Researcher: The target is the toxin CcdB from Nevskiales: MARFQAYRNTRPSRAEVPFLLDVQSDLVQTGSRLVVPLVRKERYGRLYTRLNLEFTVEGLAVVAAVSDLAAVDARELREAVADLAAQHAEILSAIDFLISGY

The starting antibody Fv, numbered sequentially along each chain, is: VH: EVQLVESGGGLVQPGGSLRLSCAASGFTFSRYLIHWVRQSPGKGLEWVARINLDNGRTRYADSVKGRFTISADTSKNTAYLQMNSLRAEDTAIYYCSRWEIGSEGHLDYWGQGTLVTVSS VL: DIQMTQSPILLSASVGDRVTITCRASQDIADILAWYQQRTNGSPRLLIYSASKLQSGVPSRFSGSRSGTDFTLTISSLQPEDIADYYCQQGVDLPFTFGAGTKVEIK

Structure prediction before any mutation:
Amino acid sequence: MARFQAYRNTRPSRAEVPFLLDVQSDLVQTGSRLVVPLVRKERYGRLYTRLNLEFTVEGLAVVAAVSDLAAVDARELREAVADLAAQHAEILSAIDFLISGY
Amino acid sequence: EVQLVESGGGLVQPGGSLRLSCAASGFTFSRYLIHWVRQSPGKGLEWVARINLDNGRTRYADSVKGRFTISADTSKNTAYLQMNSLRAEDTAIYYCSRWEIGSEGHLDYWGQGTLVTVSS
Amino acid sequence: DIQMTQSPILLSASVGDRVTITCRASQDIADILAWYQQRTNGSPRLLIYSASKLQSGVPSRFSGSRSGTDFTLTISSLQPEDIADYYCQQGVDLPFTFGAGTKVEIK
């Protein structure tokens, strides 16, 4: 697993949340990873420009549900399916807005 | 007018090879995933393989992995399915179908199909 | 793999009848289900996507619905041209998986 990679979600929630975006620093090893759910766009509802980023992963239109930021066991992040590192600045900016409000 | 036309089916002995073609027209080829789906009396409709025409990434059913290779030539708007080490259970009508990249998962257009028969 | 259990296998009805075909998913697939029609010697034709959305060019007598993991295709007034096999398909996971099919015929 690596920061800013999208992983296939193996939980039953994958019908609505097909992927998990790893946003935790690679320098921080806690046995868990902080992830942003990548939710199918049709399932997500209204988008907020500063919180929600859109991606195409595995041919699916998904929304980074930054407000649903959560920790998962690192062993759940098995299959990387996309590298979103080129968009790291936008991803981190959305997380910073959620946490700080600025 | 959207068209997908499969060709290359036929009779082949077990262990043999065939190459199927899926010629596309009437849409922007590179904006789609191309899927192969086969149909047999014993197993019904069965997904086989997919290629993302935007980035070239492929996926395969476990039953064909290592034996089949999906590919595309975007200059000819054509996808291919190379089938090696064919088995009797590969006998089916093979359809190509498309799925628009960035849409919900549904196969919105299917070709007419091409029959592959694997028999001694 | 997600299993799709379709019933009935065979459905005989009269022209004008309301026809209902059912498909059950082995796990939650949300609304990510498609219905296909296949006439004799034809290829599959998409009727319904996202459980309930009617594909362009498909007659309005076709509709789809969902209750949990149970999905229904309804033909409100069966027409002679609706004689075909019908299949459901989940679009959540690869491999995509299909129901075994329902043959609809006129009695």

Modeller: All structures and binding effects here are computed, and only experiments could confirm them.

Researcher: What does HC R57G/G102K with LC I32L do? HC Arg57 salt-bridges target Glu58, HC Gly102 hydrogen-bonds backbone to backbone with target Gly59, and LC Ile32 rests against target Arg40.

Modeller: It is predicted to be very harmful, leaving no reliable pose. A charge pair disappears, and lysine may crowd the close backbone approach that glycine allows.

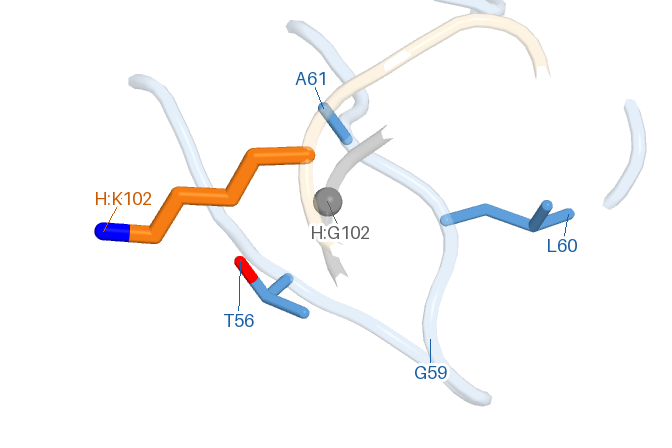
HC G102K near target Gly59 and Leu60, with old side chains gray, new ones orange and the target blue. Each close-up shows one of several predicted models, with close polar atoms joined by dashes; the discussion ignores those that don't recur across predictions.

Researcher: And HC L33F/R57F with LC D93S? HC Leu33 grazes target Glu58, which HC Arg57 pairs with, while LC Asp93 salt-bridges target Arg14.

Modeller: This is a much poorer predicted binder, with no dependable placement. Neither phenylalanine nor serine can replace those salt bridges.

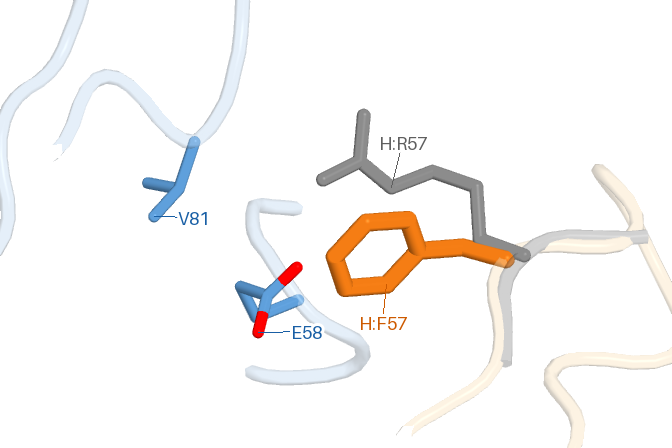
HC R57F overlaid on the reference pose, near target Glu58 and Val81.

Researcher: Next is HC W99Y with LC S50A/K53H. HC Trp99 brushes target Leu60; at target Glu42, LC Ser50 makes light contact and LC Lys53 a salt bridge.

Modeller: Expect sharply reduced affinity and an uncertain pose. Losing a hydroxyl and a positive charge may leave that glutamate poorly partnered.

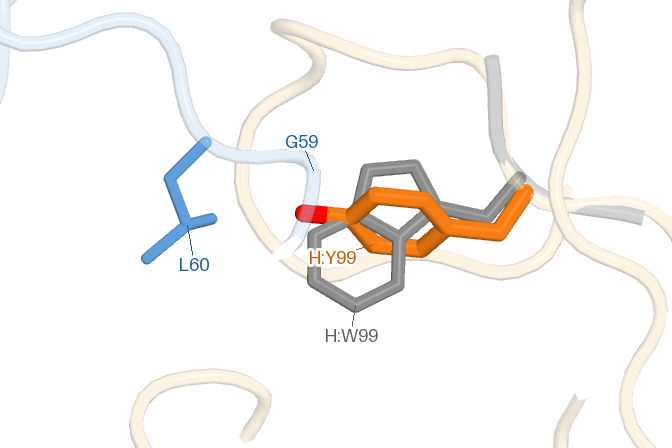
HC W99Y overlaid on the reference pose, near target Gly59 and Leu60.

Researcher: What about HC S103G/G105D with LC G91S? HC Ser103 skims target Gly59 and Leu60, HC Gly105 has no steady contact, and LC Gly91 grazes target Arg40.

Modeller: The design is a poorer predicted binder. HC Gly103 brushes only target Gly59, and LC Ser91 still grazes target Arg40. HC Asp105 sits near target Glu42, so repulsion is a plausible cause.

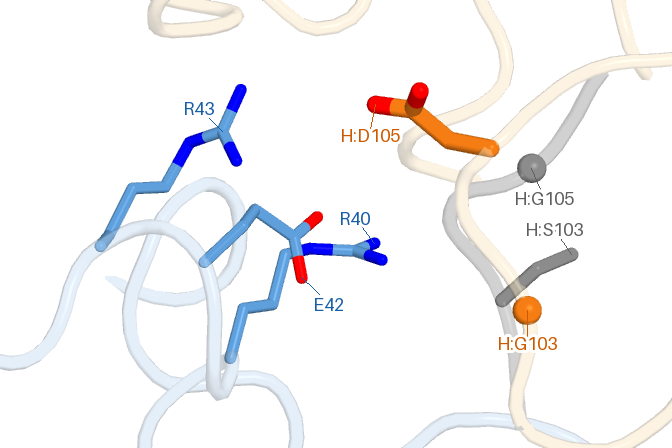
HC G105D and S103G near target Arg40, Glu42 and Arg43.

Researcher: Consider HC R59M with LC A30P. HC Arg59 salt-bridges target Glu58 near the like-charged target Arg8, and LC Ala30 lies against target Glu16.

Modeller: The pair is predicted to be very harmful, and the pose becomes unreliable. Losing the bridge may outweigh any relief from repulsion, or proline may distort CDR-L1.

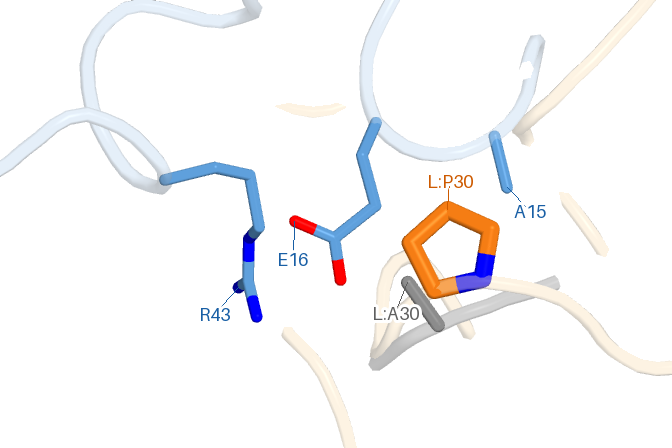
LC A30P overlaid on the reference pose, near target Ala15 and Glu16.

Researcher: And LC D28N/G91D? Asp28 only brushes target Ala15, and Gly91 target Arg40.

Modeller: Affinity is expected to fall steeply, with no trustworthy pose. Aspartate near arginine sounds attractive, but a carboxylate may be costly to bury here.

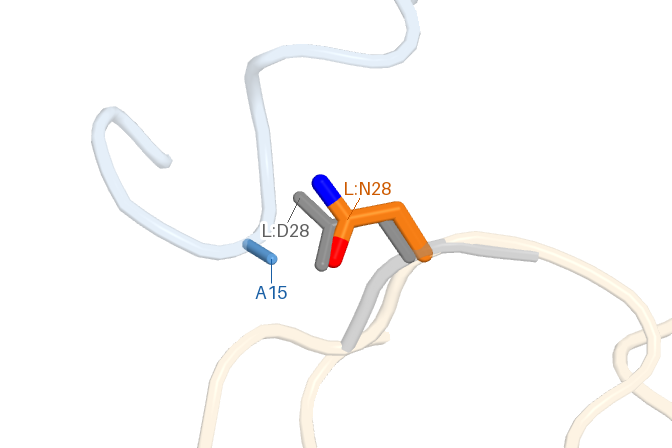
LC D28N overlaid on the reference pose, near target Ala15.

Researcher: How does LC D28I/I32V fare? Asp28 grazes target Ala15, and Ile32 leans on target Arg40.

Modeller: It is a better predicted binder and becomes the reference. Both new residues keep those contacts, while HC Glu104 gains a backbone hydrogen bond to target Arg40 and LC Ala30 settles against target Ala15. The smaller valine may allow closer seating, though neither mutation is isolated.

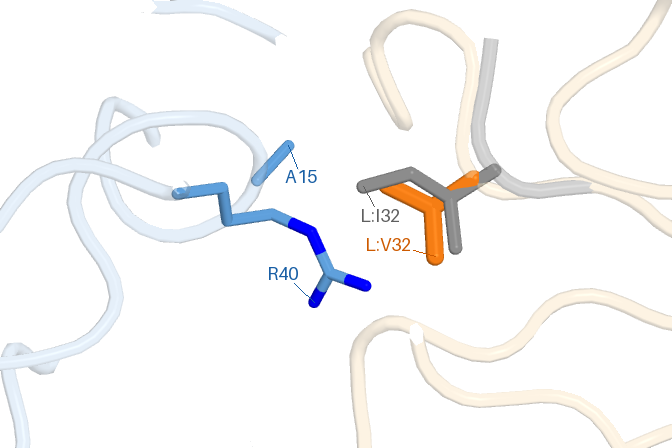
LC I32V near target Ala15 and Arg40.

Researcher: What about HC R50A/I101F? Arg50 salt-bridges target Glu58 near target Arg8, and Ile101 skims target Thr56 and Gly59.

Modeller: These are predicted to be very harmful, giving no credible placement. Alanine gives up the charge pair, and phenylalanine may crowd the target loop.

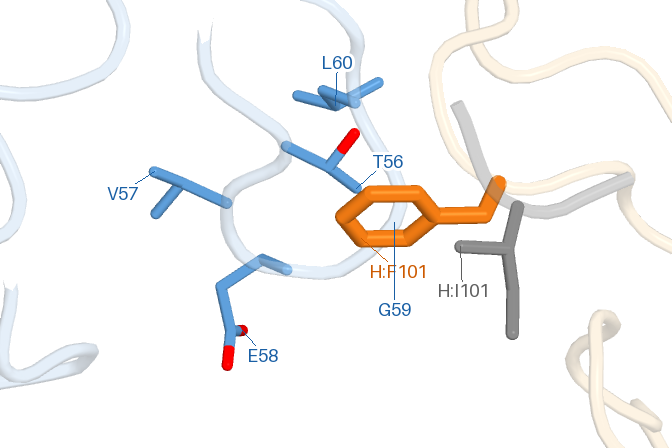
HC I101F overlaid on the reference pose, near target Thr56, Glu58 and Gly59.

Researcher: Next is LC D31E/V32R/D93E. Asp31 and Asp93 salt-bridge target Arg43 and Arg14 respectively, while Val32 contacts target Arg40.

Modeller: That gives a far poorer predicted binder without a reliable pose. The new arginine probably repels target Arg40, and the longer acids may misalign their bridges.

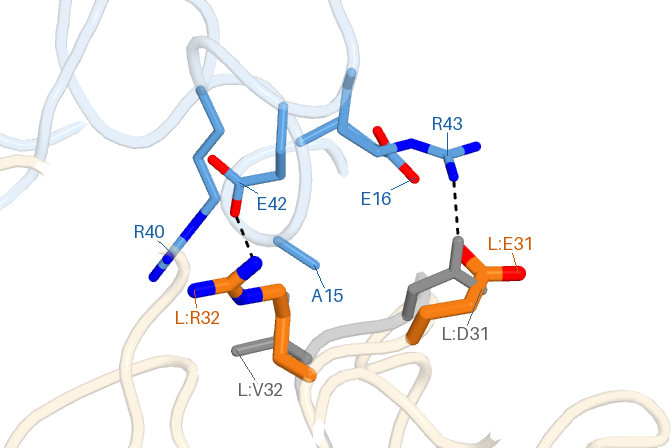
LC V32R and D31E near target Arg40 and Arg43.

Researcher: And HC N52I/H106Y? Asn52 brushes target Gly59, and His106 has no consistent contact.

Modeller: They are expected to enhance affinity, and both enter the reference. HC Ile52 packs against target Glu58, perhaps usefully covering its aliphatic stem. HC Tyr106 still lacks a steady partner, and HC Glu104 loses its bond to target Arg40.

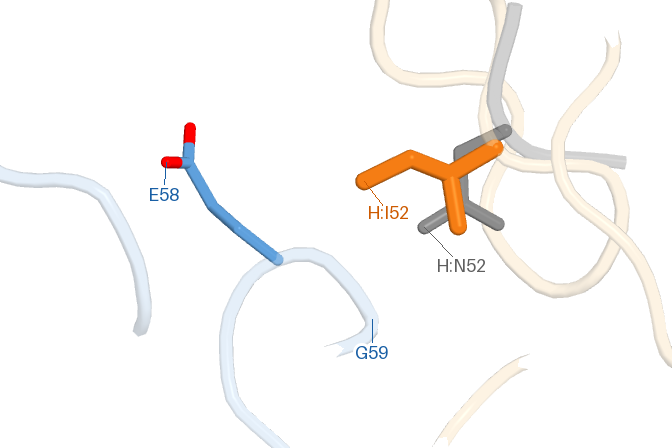
HC N52I near target Glu58 and Gly59.

Researcher: What happens with HC L33V/E100L/E104R? Leu33 grazes target Glu58 and Gly59, Glu100 grazes that same glycine, and Glu104 lies against target Glu42 despite their like charges.

Modeller: Predicted affinity drops greatly, and no dependable pose emerges. Arginine might suit target Glu42, but target Arg40 and Arg43 are nearby and could repel it.

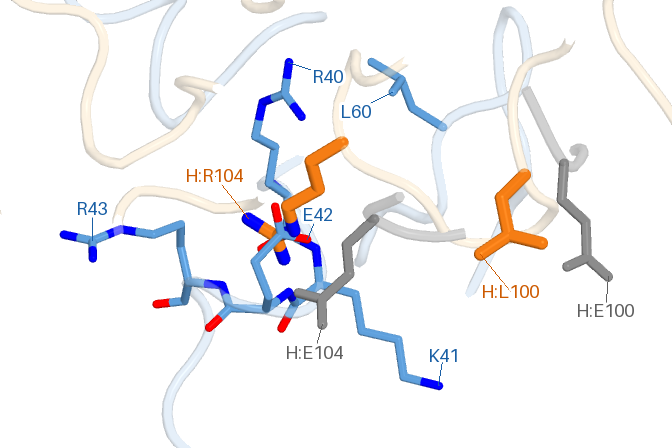
HC E104R and E100L overlaid on the reference pose, near target Arg40, Glu42 and Arg43.

Researcher: Consider HC R57Y/E104D. Arg57 by now has no steady contact, and Glu104 adjoins target Glu42.

Modeller: The pair is predicted to be harmless but no improvement, so the reference stays. HC Tyr57 just reaches target Val81, and HC Asp104 keeps the like-charge contact, so little changes chemically.

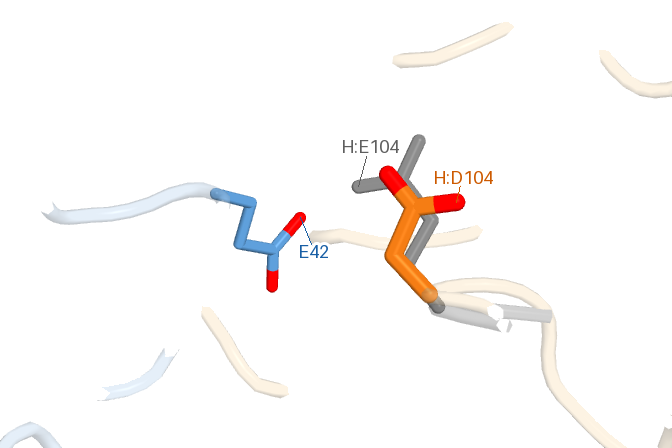
HC E104D beside target Glu42.

Researcher: And HC R57Y/E104D together with LC G91S? The backbone of LC Gly91 now hydrogen-bonds to target Arg40.

Modeller: This is a better predicted binder, and all three mutations join the reference. Serine is the only difference from the previous design, so it earns credit in this setting. It keeps the backbone bond, and HC Asp104 adds another to target Arg40. HC Trp99, Ser103 and Tyr106 gain hydrogen bonds to target Gly59, Ala61 and Glu42 respectively. HC Tyr57 has no steady contact, and LC Ala30 leaves target Ala15. Serine may stiffen CDR-L3 and help position neighboring CDR-H3.

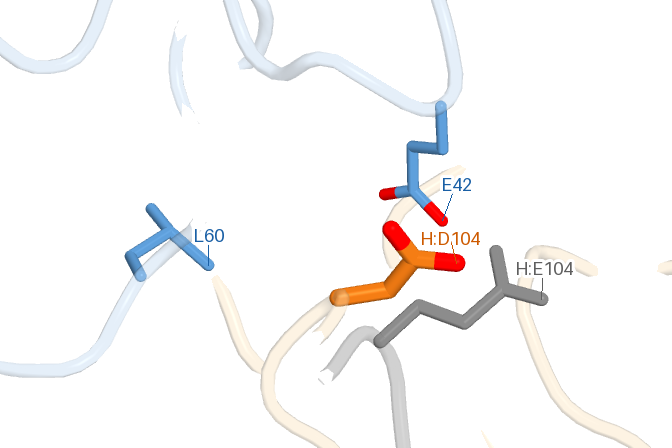
HC E104D near target Glu42 and Leu60.

Researcher: What about HC E100G/G102R? Glu100 skims target Gly59, and Gly102 bonds to its backbone.

Modeller: They are expected to reduce affinity greatly. HC Arg102 only brushes target Gly59 and Ala61, without the backbone bond. HC Tyr106 lets go of target Glu42, and LC Ser91 loses its bond to target Arg40. Salt bridges from HC Asp104 to target Arg40 and LC Lys53 to target Glu42 do not compensate. CDR-H3 probably changes shape.

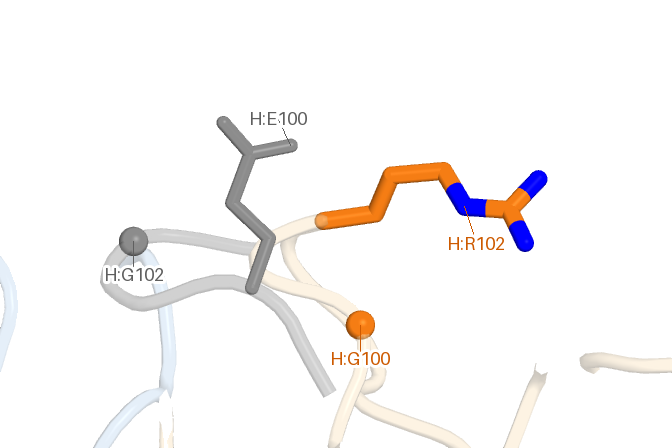
HC G102R and E100G, with the reference overlaid on the new pose and no target residue close enough to draw.

Researcher: How about HC D104E with LC V32L/V92L? HC Asp104 contacts target Arg40 and Glu42, LC Val32 target Arg40, and LC Val92 target Arg14 and Ala15.

Modeller: The set is predicted to be harmful. Those contacts survive, and LC Leu32 also reaches target Ala15, but HC Tyr106 loses target Glu42 and LC Ala30 loses target Glu16. The larger side chains may push their neighbors away.

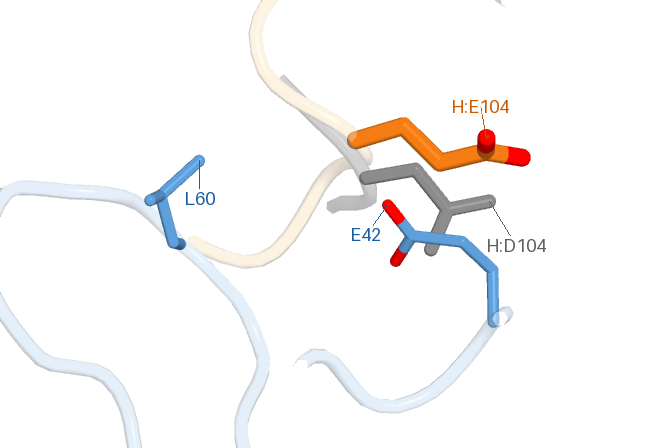
HC D104E near target Glu42 and Leu60.

Researcher: And LC V32E/K53H/S91E? Val32 packs against target Arg40, Ser91 bonds to it through the backbone, and Lys53 grazes target Glu42.

Modeller: It is a much poorer predicted binder, with an unresolved pose. Two acids crowded around one arginine may repel each other and be costly to desolvate.

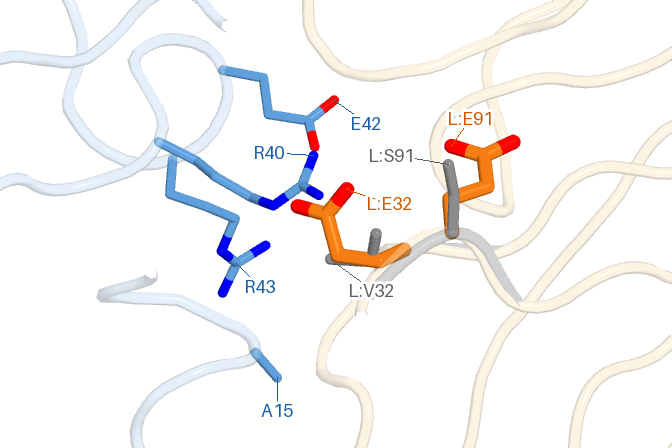
LC V32E and S91E overlaid on the reference pose, near target Arg40 and Glu42.

Researcher: What does HC I52N with LC V92L do? HC Ile52 rests on target Glu58, and LC Val92 on target Arg14 and Ala15.

Modeller: Affinity is expected to fall sharply, with no reliable placement. An earlier design with LC Leu92 kept its pose, which hints that losing the isoleucine packing matters, though the backgrounds differ.

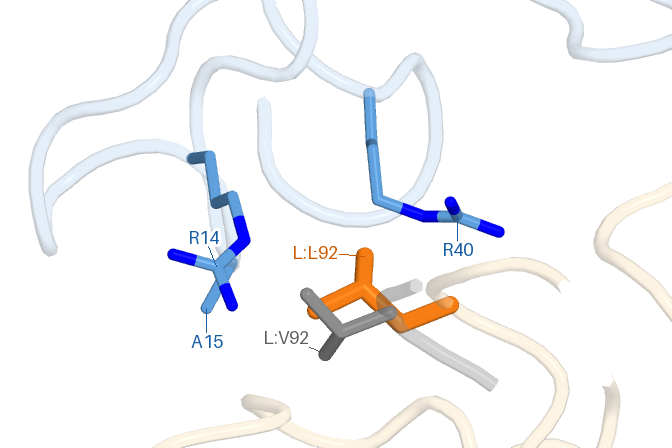
LC V92L near target Arg14, Ala15 and Arg40.

Researcher: Which design comes out best overall?

Modeller: The one carrying HC N52I/R57Y/E104D/H106Y and LC D28I/I32V/G91S, a far better predicted binder than the start, with a confidently modelled interface: VH: EVQLVESGGGLVQPGGSLRLSCAASGFTFSRYLIHWVRQSPGKGLEWVARIILDNGYTRYADSVKGRFTISADTSKNTAYLQMNSLRAEDTAIYYCSRWEIGSDGYLDYWGQGTLVTVSS VL: DIQMTQSPILLSASVGDRVTITCRASQIIADVLAWYQQRTNGSPRLLIYSASKLQSGVPSRFSGSRSGTDFTLTISSLQPEDIADYYCQQSVDLPFTFGAGTKVEIK

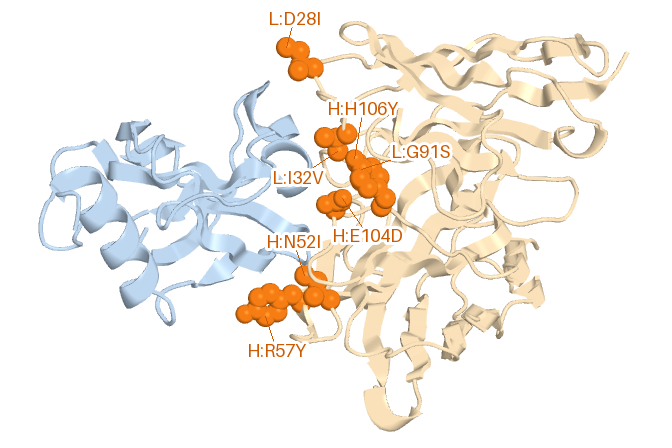
The final complex, with the target pale blue, the binder pale orange and side chains that differ from the start as orange spheres.

Researcher: So what does this target want?

Modeller: The predictions favor positive HC Arg50 and Arg59 around target Glu58, with hydrophobic HC Ile52 alongside. HC Trp99, a compact Gly102 and Ser103 hydrogen-bond to the target backbone at Gly59 and Ala61. Target Glu42 takes hydrogen bonds from the hydroxyl-bearing HC Tyr106 and LC Ser50.

Target Arg14 and Arg43 suit short acids, LC Asp93 and Asp31. Target Arg40 instead favors packing from LC Val32 and backbone bonds from LC Ser91 and HC Asp104. Small nonpolar LC Ala30 and Val92 cover target Arg14 through Glu16.

The predictions argue against charges at LC 32 or 91, long basic residues at HC 102, another acid near target Glu42, and removing the central salt bridges. Those warnings come from combined mutations, so each remains an inference.